Substitutions in a minibinder against Dyadobacter SecB

The target was the protein-export chaperone SecB from Dyadobacter.

Target sequence: MASFRIKKVFLVESTFKLDPSVNPGESVEFTLEVVMTNRQTVDETMIISVEVNVNGFGADRIDLLQMAVRMDGLFDLESDLPGPNEDYLANVNAPAIIYPFIREHIASITAKSGIEAILLPPFNFVEQYQKMQERIDAEGEK

Starting binder sequence: MKIDLSDLDLDPEFPFNFAGLSPEEAGDFVRQMIEFYKENLSLSYFKNMSDEDIEEIVEQAESLDDEELDKFFYNLFMKIDEQLEELSQ

Modelled complex:
Amino acid sequence: MASFRIKKVFLVESTFKLDPSVNPGESVEFTLEVVMTNRQTVDETMIISVEVNVNGFGADRIDLLQMAVRMDGLFDLESDLPGPNEDYLANVNAPAIIYPFIREHIASITAKSGIEAILLPPFNFVEQYQKMQERIDAEGEK
Amino acid sequence: MKIDLSDLDLDPEFPFNFAGLSPEEAGDFVRQMIEFYKENLSLSYFKNMSDEDIEEIVEQAESLDDEELDKFFYNLFMKIDEQLEELSQ
Repeated sequence: MASFRIKKVFLVESTFKLDPSVNPGESVEFTLEVVMTNRQTVDETMIISVEVNVNGFGADRIDLLQMAVRMDGLFDLESDLPGPNEDYLANVNAPAIIYPFIREHIASITAKSGIEAILLPPFNFVEQYQKMQERIDAEGEK
Repeated sequence: MKIDLSDLDLDPEFPFNFAGLSPEEAGDFVRQMIEFYKENLSLSYFKNMSDEDIEEIVEQAESLDDEELDKFFYNLFMKIDEQLEELSQ
């Protein structure tokens, strides 16, 4: 019996805007922001959302590329594993399952564009989770 | 097909934790994840897996202790990274 089941990963948002002045095959530097949220429906389905924001730039051009991609994952939660394991699965393992779809999507879209394809780096969801917990603890000190 | 466990250096920047799963739970999760990627993620590594390949990988996961499972999942996700790098070339 699994701790939760993977039901679906689907695209919610995909925006791509490339400055038409870019040179064919140009390599673009970029910044990456990864934002995660989760919520549970009435039927105990868990929805994990991973949103990625990419801003591309070069030399003296600061807005060469703007991408936003959000994908949602639907997961059924098995009630036999409550508490810390459930929280960890929702904030680490589930986002880790979703992220490769976003990486593939961005690589595919940028490969079809005028620039050198962008492959997002691996993302450390464990570190992200630890940072989130540290911030919650600091706020709770008040 | 088997996931290579000889890579003993876990990358602390890409760890995840499935510790505490029973053998049956580990196998079930691995099966559903691989079948999900095979159906939904356009990477040849998963697309080319036969049903027999999947069964062998599931049986492997069912035989692993917690430390070996961590290495197993790490190396499975590294296959994704390798495939994505091939797409970007």

All structures and outcomes below were computed by a prediction model, not measured, and real binding may differ.

Round 1. Binder serine 88, in helix 4, was changed to tyrosine, and the variant far outperformed the starting design in silico. The serine had rested against Leu119 in a target loop. The tyrosine instead lay along a target helix, against Ala107, Ser108 and Ala111, and hydrogen-bonded to Glu104. Those small side chains probably left room for a flat ring, whose hydroxyl could then reach the carboxylate. This variant became the template, the design on which further substitutions were made.

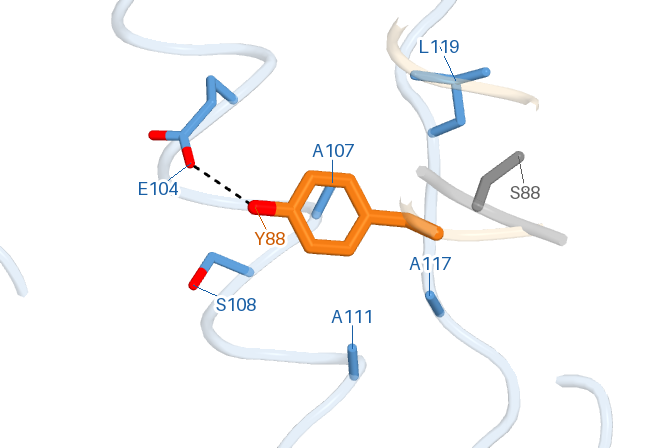
Serine 88 to tyrosine near target Glu104, Ala107, Ser108, Ala111 and Leu119, with the old side chain gray, the new one orange and target residues blue. Throughout, dashed lines are the polar contacts of just the one model drawn; the description keeps to bonds found in a majority of the models.

Round 2. Two substitutions were made in binder helix 1, aspartate 28 to isoleucine and asparagine 40 to threonine. The result was inferior to the template by the score. Asp28 had touched target Met1 and formed a salt bridge with Arg5, whereas the isoleucine found no lasting partner. Thr40 met target Phe101 as the asparagine had. The lost charge pair was the likelier cause, though neither substitution was tested alone.

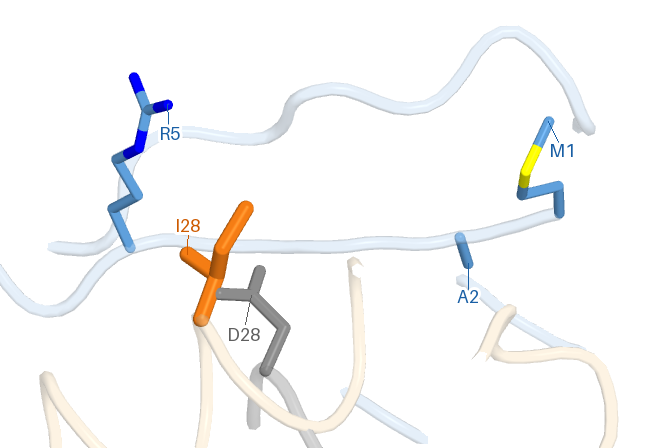
Aspartate 28 to isoleucine, with target Met1 and Arg5.

Round 3. Changing binder loop alanine 19 to methionine, along with tyrosine 88 to asparagine, gave a design that underperformed the template by a wide margin. Asn88 only grazed the target's Ala117, Ile118 and Leu119, and the Glu104 hydrogen bond and helix packing were gone. Met19 lost the alanine's faint contact with the target's own Tyr88, and binder Pro15 left target Val126. Asparagine was plausibly too short to stand in for the ring, but the methionine may have contributed.

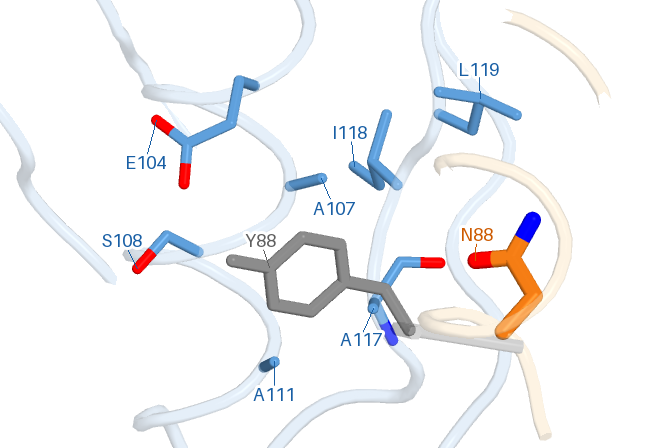
Tyrosine 88 to asparagine, with target Glu104, Ala107, Ser108, Ala111 and Ala117 to Leu119.

Round 4. Binder glutamate 24, in helix 1, and tyrosine 88 were both changed to arginine. The template was superior by the score. Position 24 had no consistent target contact with either residue. Arg88 turned to the target loop, forming a salt bridge with Glu116, hydrogen-bonding to the Ala117 backbone and lying against Leu119. Binder Leu87 picked up target Ala107, while binder Pro15 lost Val126. The new polar bonds apparently did not repay the loss of the ring, although the charge reversal at 24 could also have mattered.

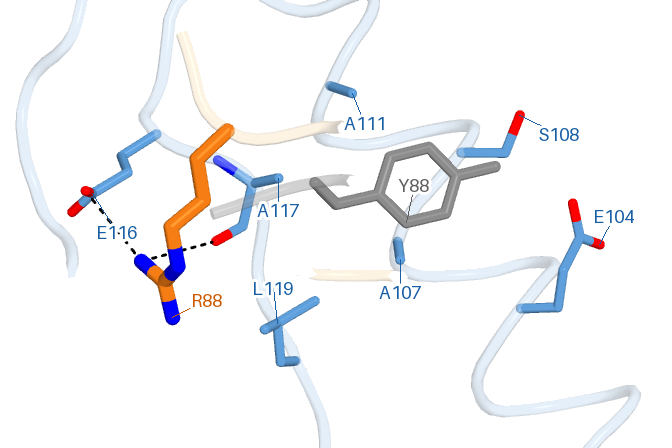
Tyrosine 88 to arginine, with target Glu104, Ala107, Glu116, Ala117 and Leu119.

Round 5. Binder phenylalanine 14, in a loop, was changed to tyrosine, and tyrosine 37, in helix 1, to tryptophan. The pair underperformed the template in silico. Trp37 kept the hydrogen bond to the backbone of target Ile97 and the contact with Phe101, but packed against Pro100 in place of Ile97. Tyr14 met target Pro122, giving up a backbone hydrogen bond to Asn124 and a contact with Glu127. Binder Phe18 and Phe29 gained target Val92 and Asn93, respectively, and binder Pro15 lost Val126. Gains and losses were too mixed to identify a cause.

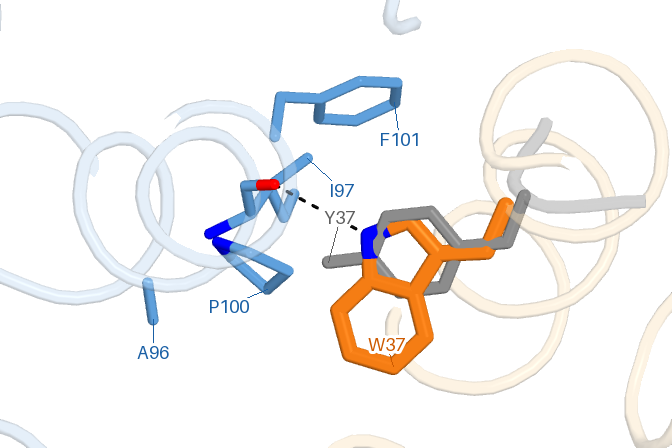
Tyrosine 37 to tryptophan, with target Ile97, Pro100 and Phe101.

Round 6. Phenylalanine 36 to leucine, in binder helix 1, left the score essentially unchanged. The ring had spanned target strand residues Ile6, Lys8 and Val9 as well as helix residue Phe101. The smaller leucine retained only Val9 and Phe101, which suggested that hydrophobic contact with these was sufficient. The template kept Phe36.

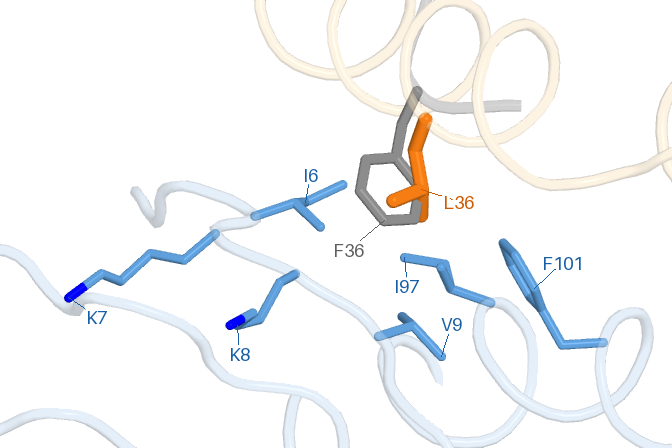
Phenylalanine 36 to leucine, with target Ile6, Lys8, Val9 and Phe101.

Round 7. In binder helix 4, aspartate 81 was changed to glutamine and leucine 84 to isoleucine. By the score, this design was inferior to the template. The salt bridge from position 81 to target Arg103 gave way to a hydrogen bond and packing. Ile84 still met target Arg103 and Glu104 but no longer reached Leu119. Either the missing charge or the altered branching of the hydrophobic side chain could have been responsible.

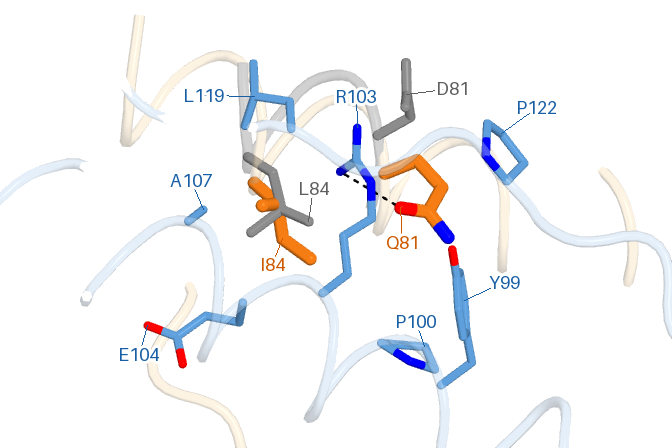
Leucine 84 to isoleucine and aspartate 81 to glutamine, with target Arg103, Glu104 and Leu119.

Round 8. With phenylalanine 77 to methionine, in binder helix 4, the design performed on a par with the template in silico. The phenylalanine had merely brushed target Ala96, and the methionine was just as loosely in touch with Pro100 and Arg103. The position seemed peripheral to the interface, and the substitution was not carried forward.

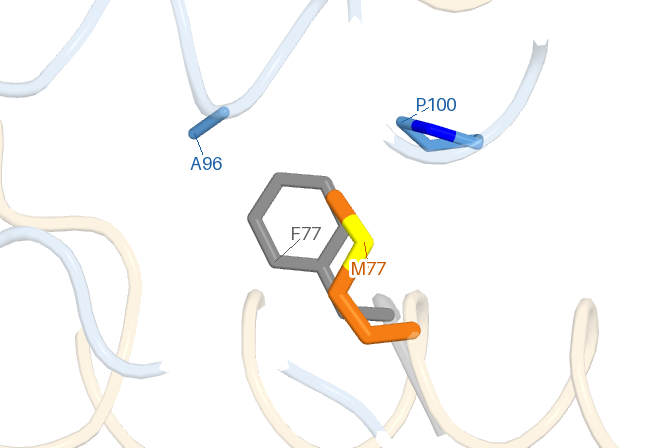
Phenylalanine 77 to methionine, with target Ala96 and Pro100.

Round 9. Binder leucine 84, in helix 4, was changed to lysine, and the variant was far inferior to the template by the score. The leucine had sat against target Arg103, Glu104 and Leu119. With lysine the model could not place the binder reliably, so no new contacts could be read. A positive charge was probably costly in this packed site beside Arg103, even with Glu104 nearby.

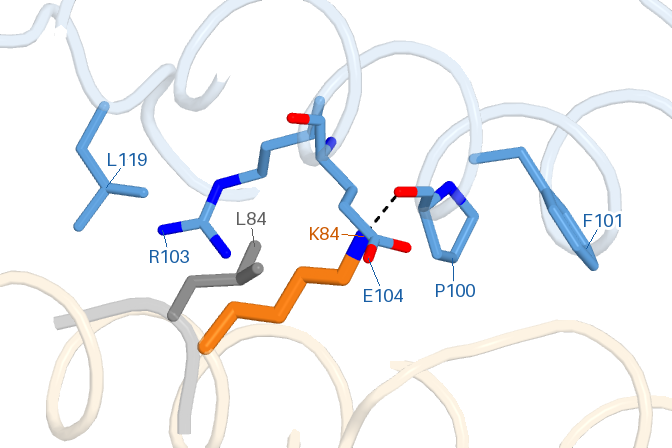
Leucine 84 to lysine, with target Arg103, Glu104 and Leu119.

Round 10. Tyrosine 88 to glutamate, in binder helix 4, underperformed the template heavily in silico. The glutamate abandoned the target helix and made only glancing contact with Ala117 and Leu119. Binder Glu85 also lost target Leu119, and binder Pro15 lost Val126. A carboxylate offered no flat surface for packing and may have been repelled by target Glu104.

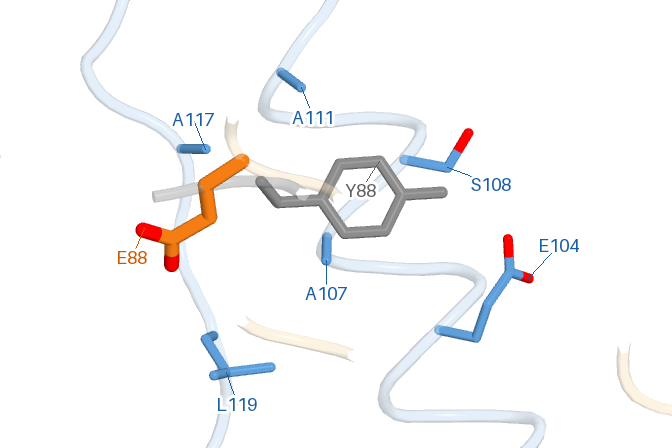
Tyrosine 88 to glutamate, with target Glu104, Ala107, Ala111, Ala117 and Leu119.

Round 11. Binder loop phenylalanine 18 was changed to leucine, together with isoleucine 80 to glutamine in helix 4. The template was far superior by the score. Phe18 had lain against target Asn93, and Ile80 against Pro100, but the variant's position on the target was too uncertain to interpret. A polar amide may have suited the nonpolar proline ring poorly, though the smaller residue at 18 could have shared the blame.

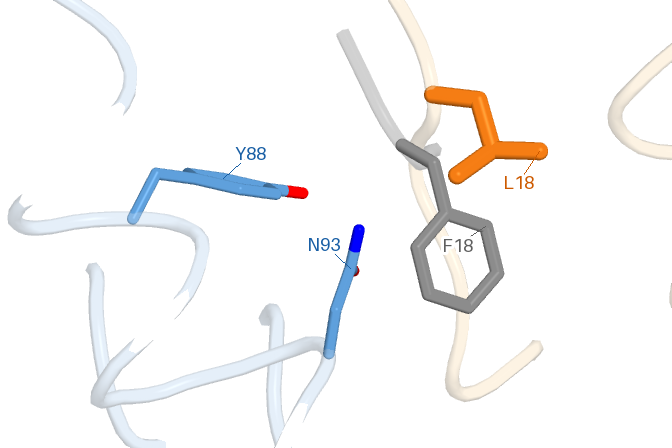
Phenylalanine 18 to leucine, with target Tyr88 and Asn93.

Round 12. Binder tyrosine 88 was changed to glutamine, and the design greatly underperformed the template in silico. Gln88 hydrogen-bonded to the backbone of target Ala117 and packed against Ala117 and Leu119, while binder Phe16 gained target Asn93. Like serine, asparagine, arginine and glutamate, it favored the target loop over the helix. Since a neutral residue fared this poorly, the missing ring explained the pattern better than charge did.

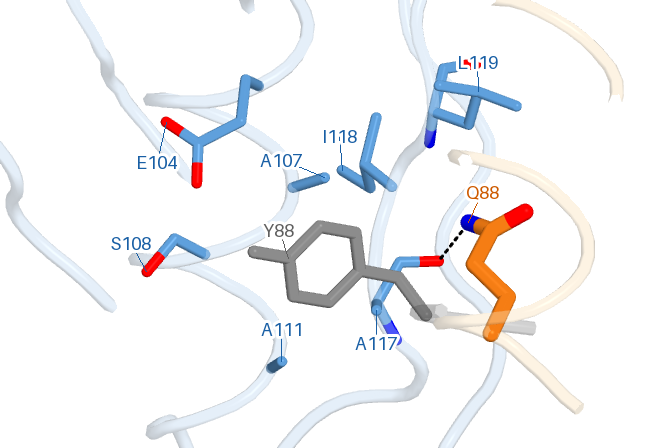
Tyrosine 88 to glutamine, with target Glu104, Ala107, Ala111, Ala117 and Leu119.

Round 13. Binder phenylalanine 18 and phenylalanine 77 were each changed to leucine, which proved inferior to the template by the score. Leu18 kept only a tenuous contact with target Asn93, Leu77 skimmed Ala96 as before, and binder Pro15 lost target Val126. Because position 77 had tolerated methionine, weaker loop packing at 18 seemed the likelier cause. The decline was milder than in round 11, hinting that Gln80 had added a cost there.

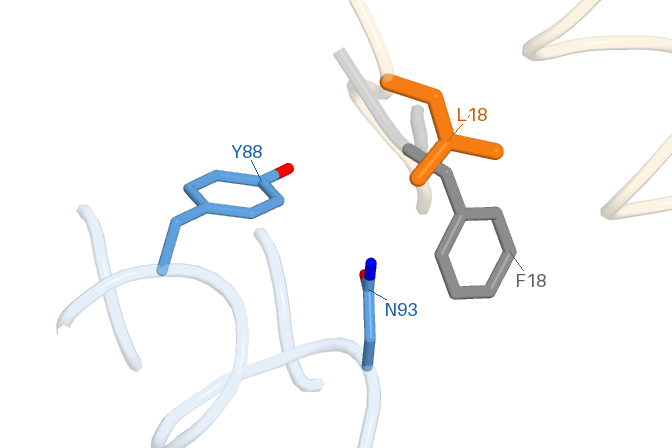
Phenylalanine 18 to leucine, with target Tyr88 and Asn93.

Round 14. In binder helix 1, aspartate 28 was changed to arginine and asparagine 40 to isoleucine. The variant underperformed the template severely, and no dependable arrangement of the complex was predicted. Arg28 may have been repelled by target Arg5, the aspartate's salt-bridge partner. However, both this round and round 2 also put a beta-branched residue at 40, beside target Phe101, so the two positions could not be disentangled.

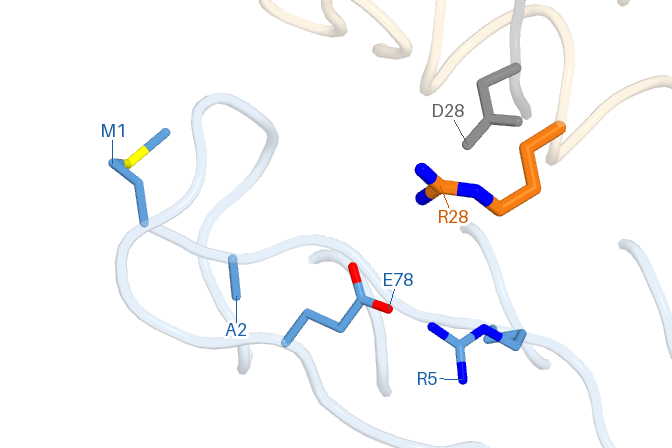
Aspartate 28 to arginine, with target Met1 and Arg5.

Round 15. Methionine replaced both phenylalanine 16, in the binder loop, and isoleucine 80, in helix 4. The template outperformed this design in silico. Position 16 moved from target Asn124 to the helix residues Asn93, Ala96 and Ile97, while Met80 kept the contact with Pro100. Methionine's flexibility might have carried a cost, but the contacts gave no clear explanation.

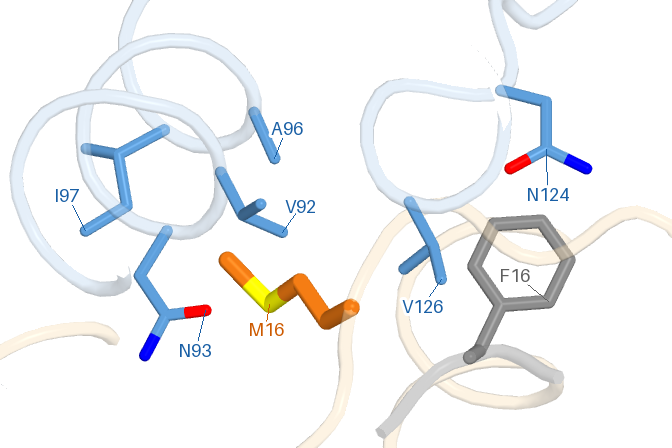
Phenylalanine 16 to methionine, with target Asn93, Ala96, Ile97 and Asn124.

Round 16. Proline 15 to arginine, in the binder loop, scored about level with the template. The proline had packed against target Val126, whereas the arginine only lightly touched the target's Tyr88, Val92 and Val126. Binder Glu13 gained a backbone hydrogen bond to target Asn124, which perhaps offset the looser packing. Pro15 was retained.

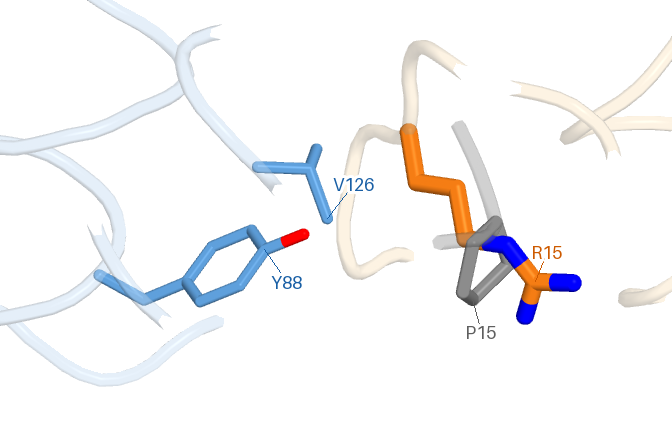
Proline 15 to arginine, with target Tyr88 and Val126 and the old binder laid onto the new pose.

Round 17. In the binder loop, alanine 19 was changed to phenylalanine and glycine 20 to asparagine. The design was superior to the template by the score. The alanine had hardly reached target Tyr88, but Phe19 packed against Val92, Asn93 and Ala96 and made a backbone hydrogen bond to Asn93. Asn20 met target Pro84 and Tyr88, where the glycine had held no regular contact. Binder Phe18 shifted from target Asn93 to Val126 and gained a backbone hydrogen bond to target Tyr88, while binder Phe29 took up Asn93. The pair appeared to seat the loop more fully against the target, and both were kept, though their separate contributions were unknown.

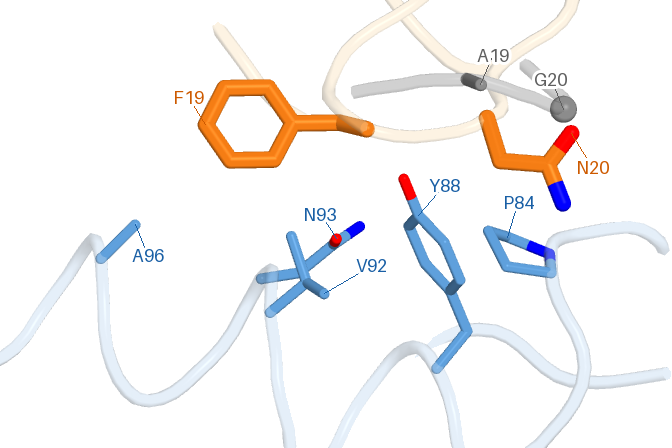
Alanine 19 to phenylalanine and glycine 20 to asparagine, with target Pro84, Tyr88, Val92, Asn93 and Ala96 and the old binder laid onto the new pose.

The best design overall combined serine 88 to tyrosine, alanine 19 to phenylalanine and glycine 20 to asparagine. It far outperformed the starting design in silico, and its interface was predicted with confidence.

Final binder sequence: MKIDLSDLDLDPEFPFNFFNLSPEEAGDFVRQMIEFYKENLSLSYFKNMSDEDIEEIVEQAESLDDEELDKFFYNLFMKIDEQLEELYQ

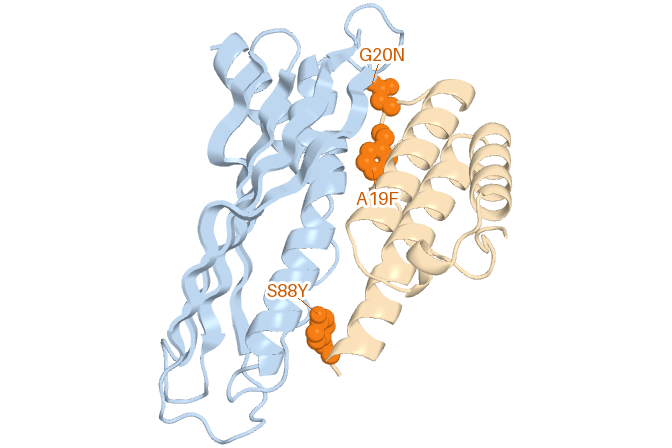
The whole final complex, with the target pale blue, the binder pale orange and the side chains that differ from the start as orange spheres.

In binder helix 4, the predictions favored tyrosine at 88, covering target Ala107, Ser108 and Ala111 and bonding to Glu104. They also favored leucine at 84 against target Arg103, Glu104 and Leu119. On evidence from paired substitutions only, they preferred aspartate at 81 opposite target Arg103 and isoleucine at 80 on Pro100.

In binder helix 1, the modelled interface rested on Phe29, Met33, Phe36 and Tyr37 around target Ile97 and Phe101, with Gln32 bonding to the backbone of target Phe4 and Ile6, and Tyr37 to that of Ile97. Leucine served about equally well at 36. In the binder loop, the predictions favored phenylalanines at 18 and 19 with asparagine at 20, together covering target Pro84, Tyr88, Val92, Asn93, Ala96 and Val126. Binder positions 15 and 77 each tolerated a different side chain.

The predictions argued most clearly against lysine at binder position 84 and nonaromatic polar residues at 88. Less certainly, they disfavored glutamine at 80, leucine at 18, and replacing Asp28 and Asn40 together, although the Asp28 salt bridge was not among the final design's predicted contacts.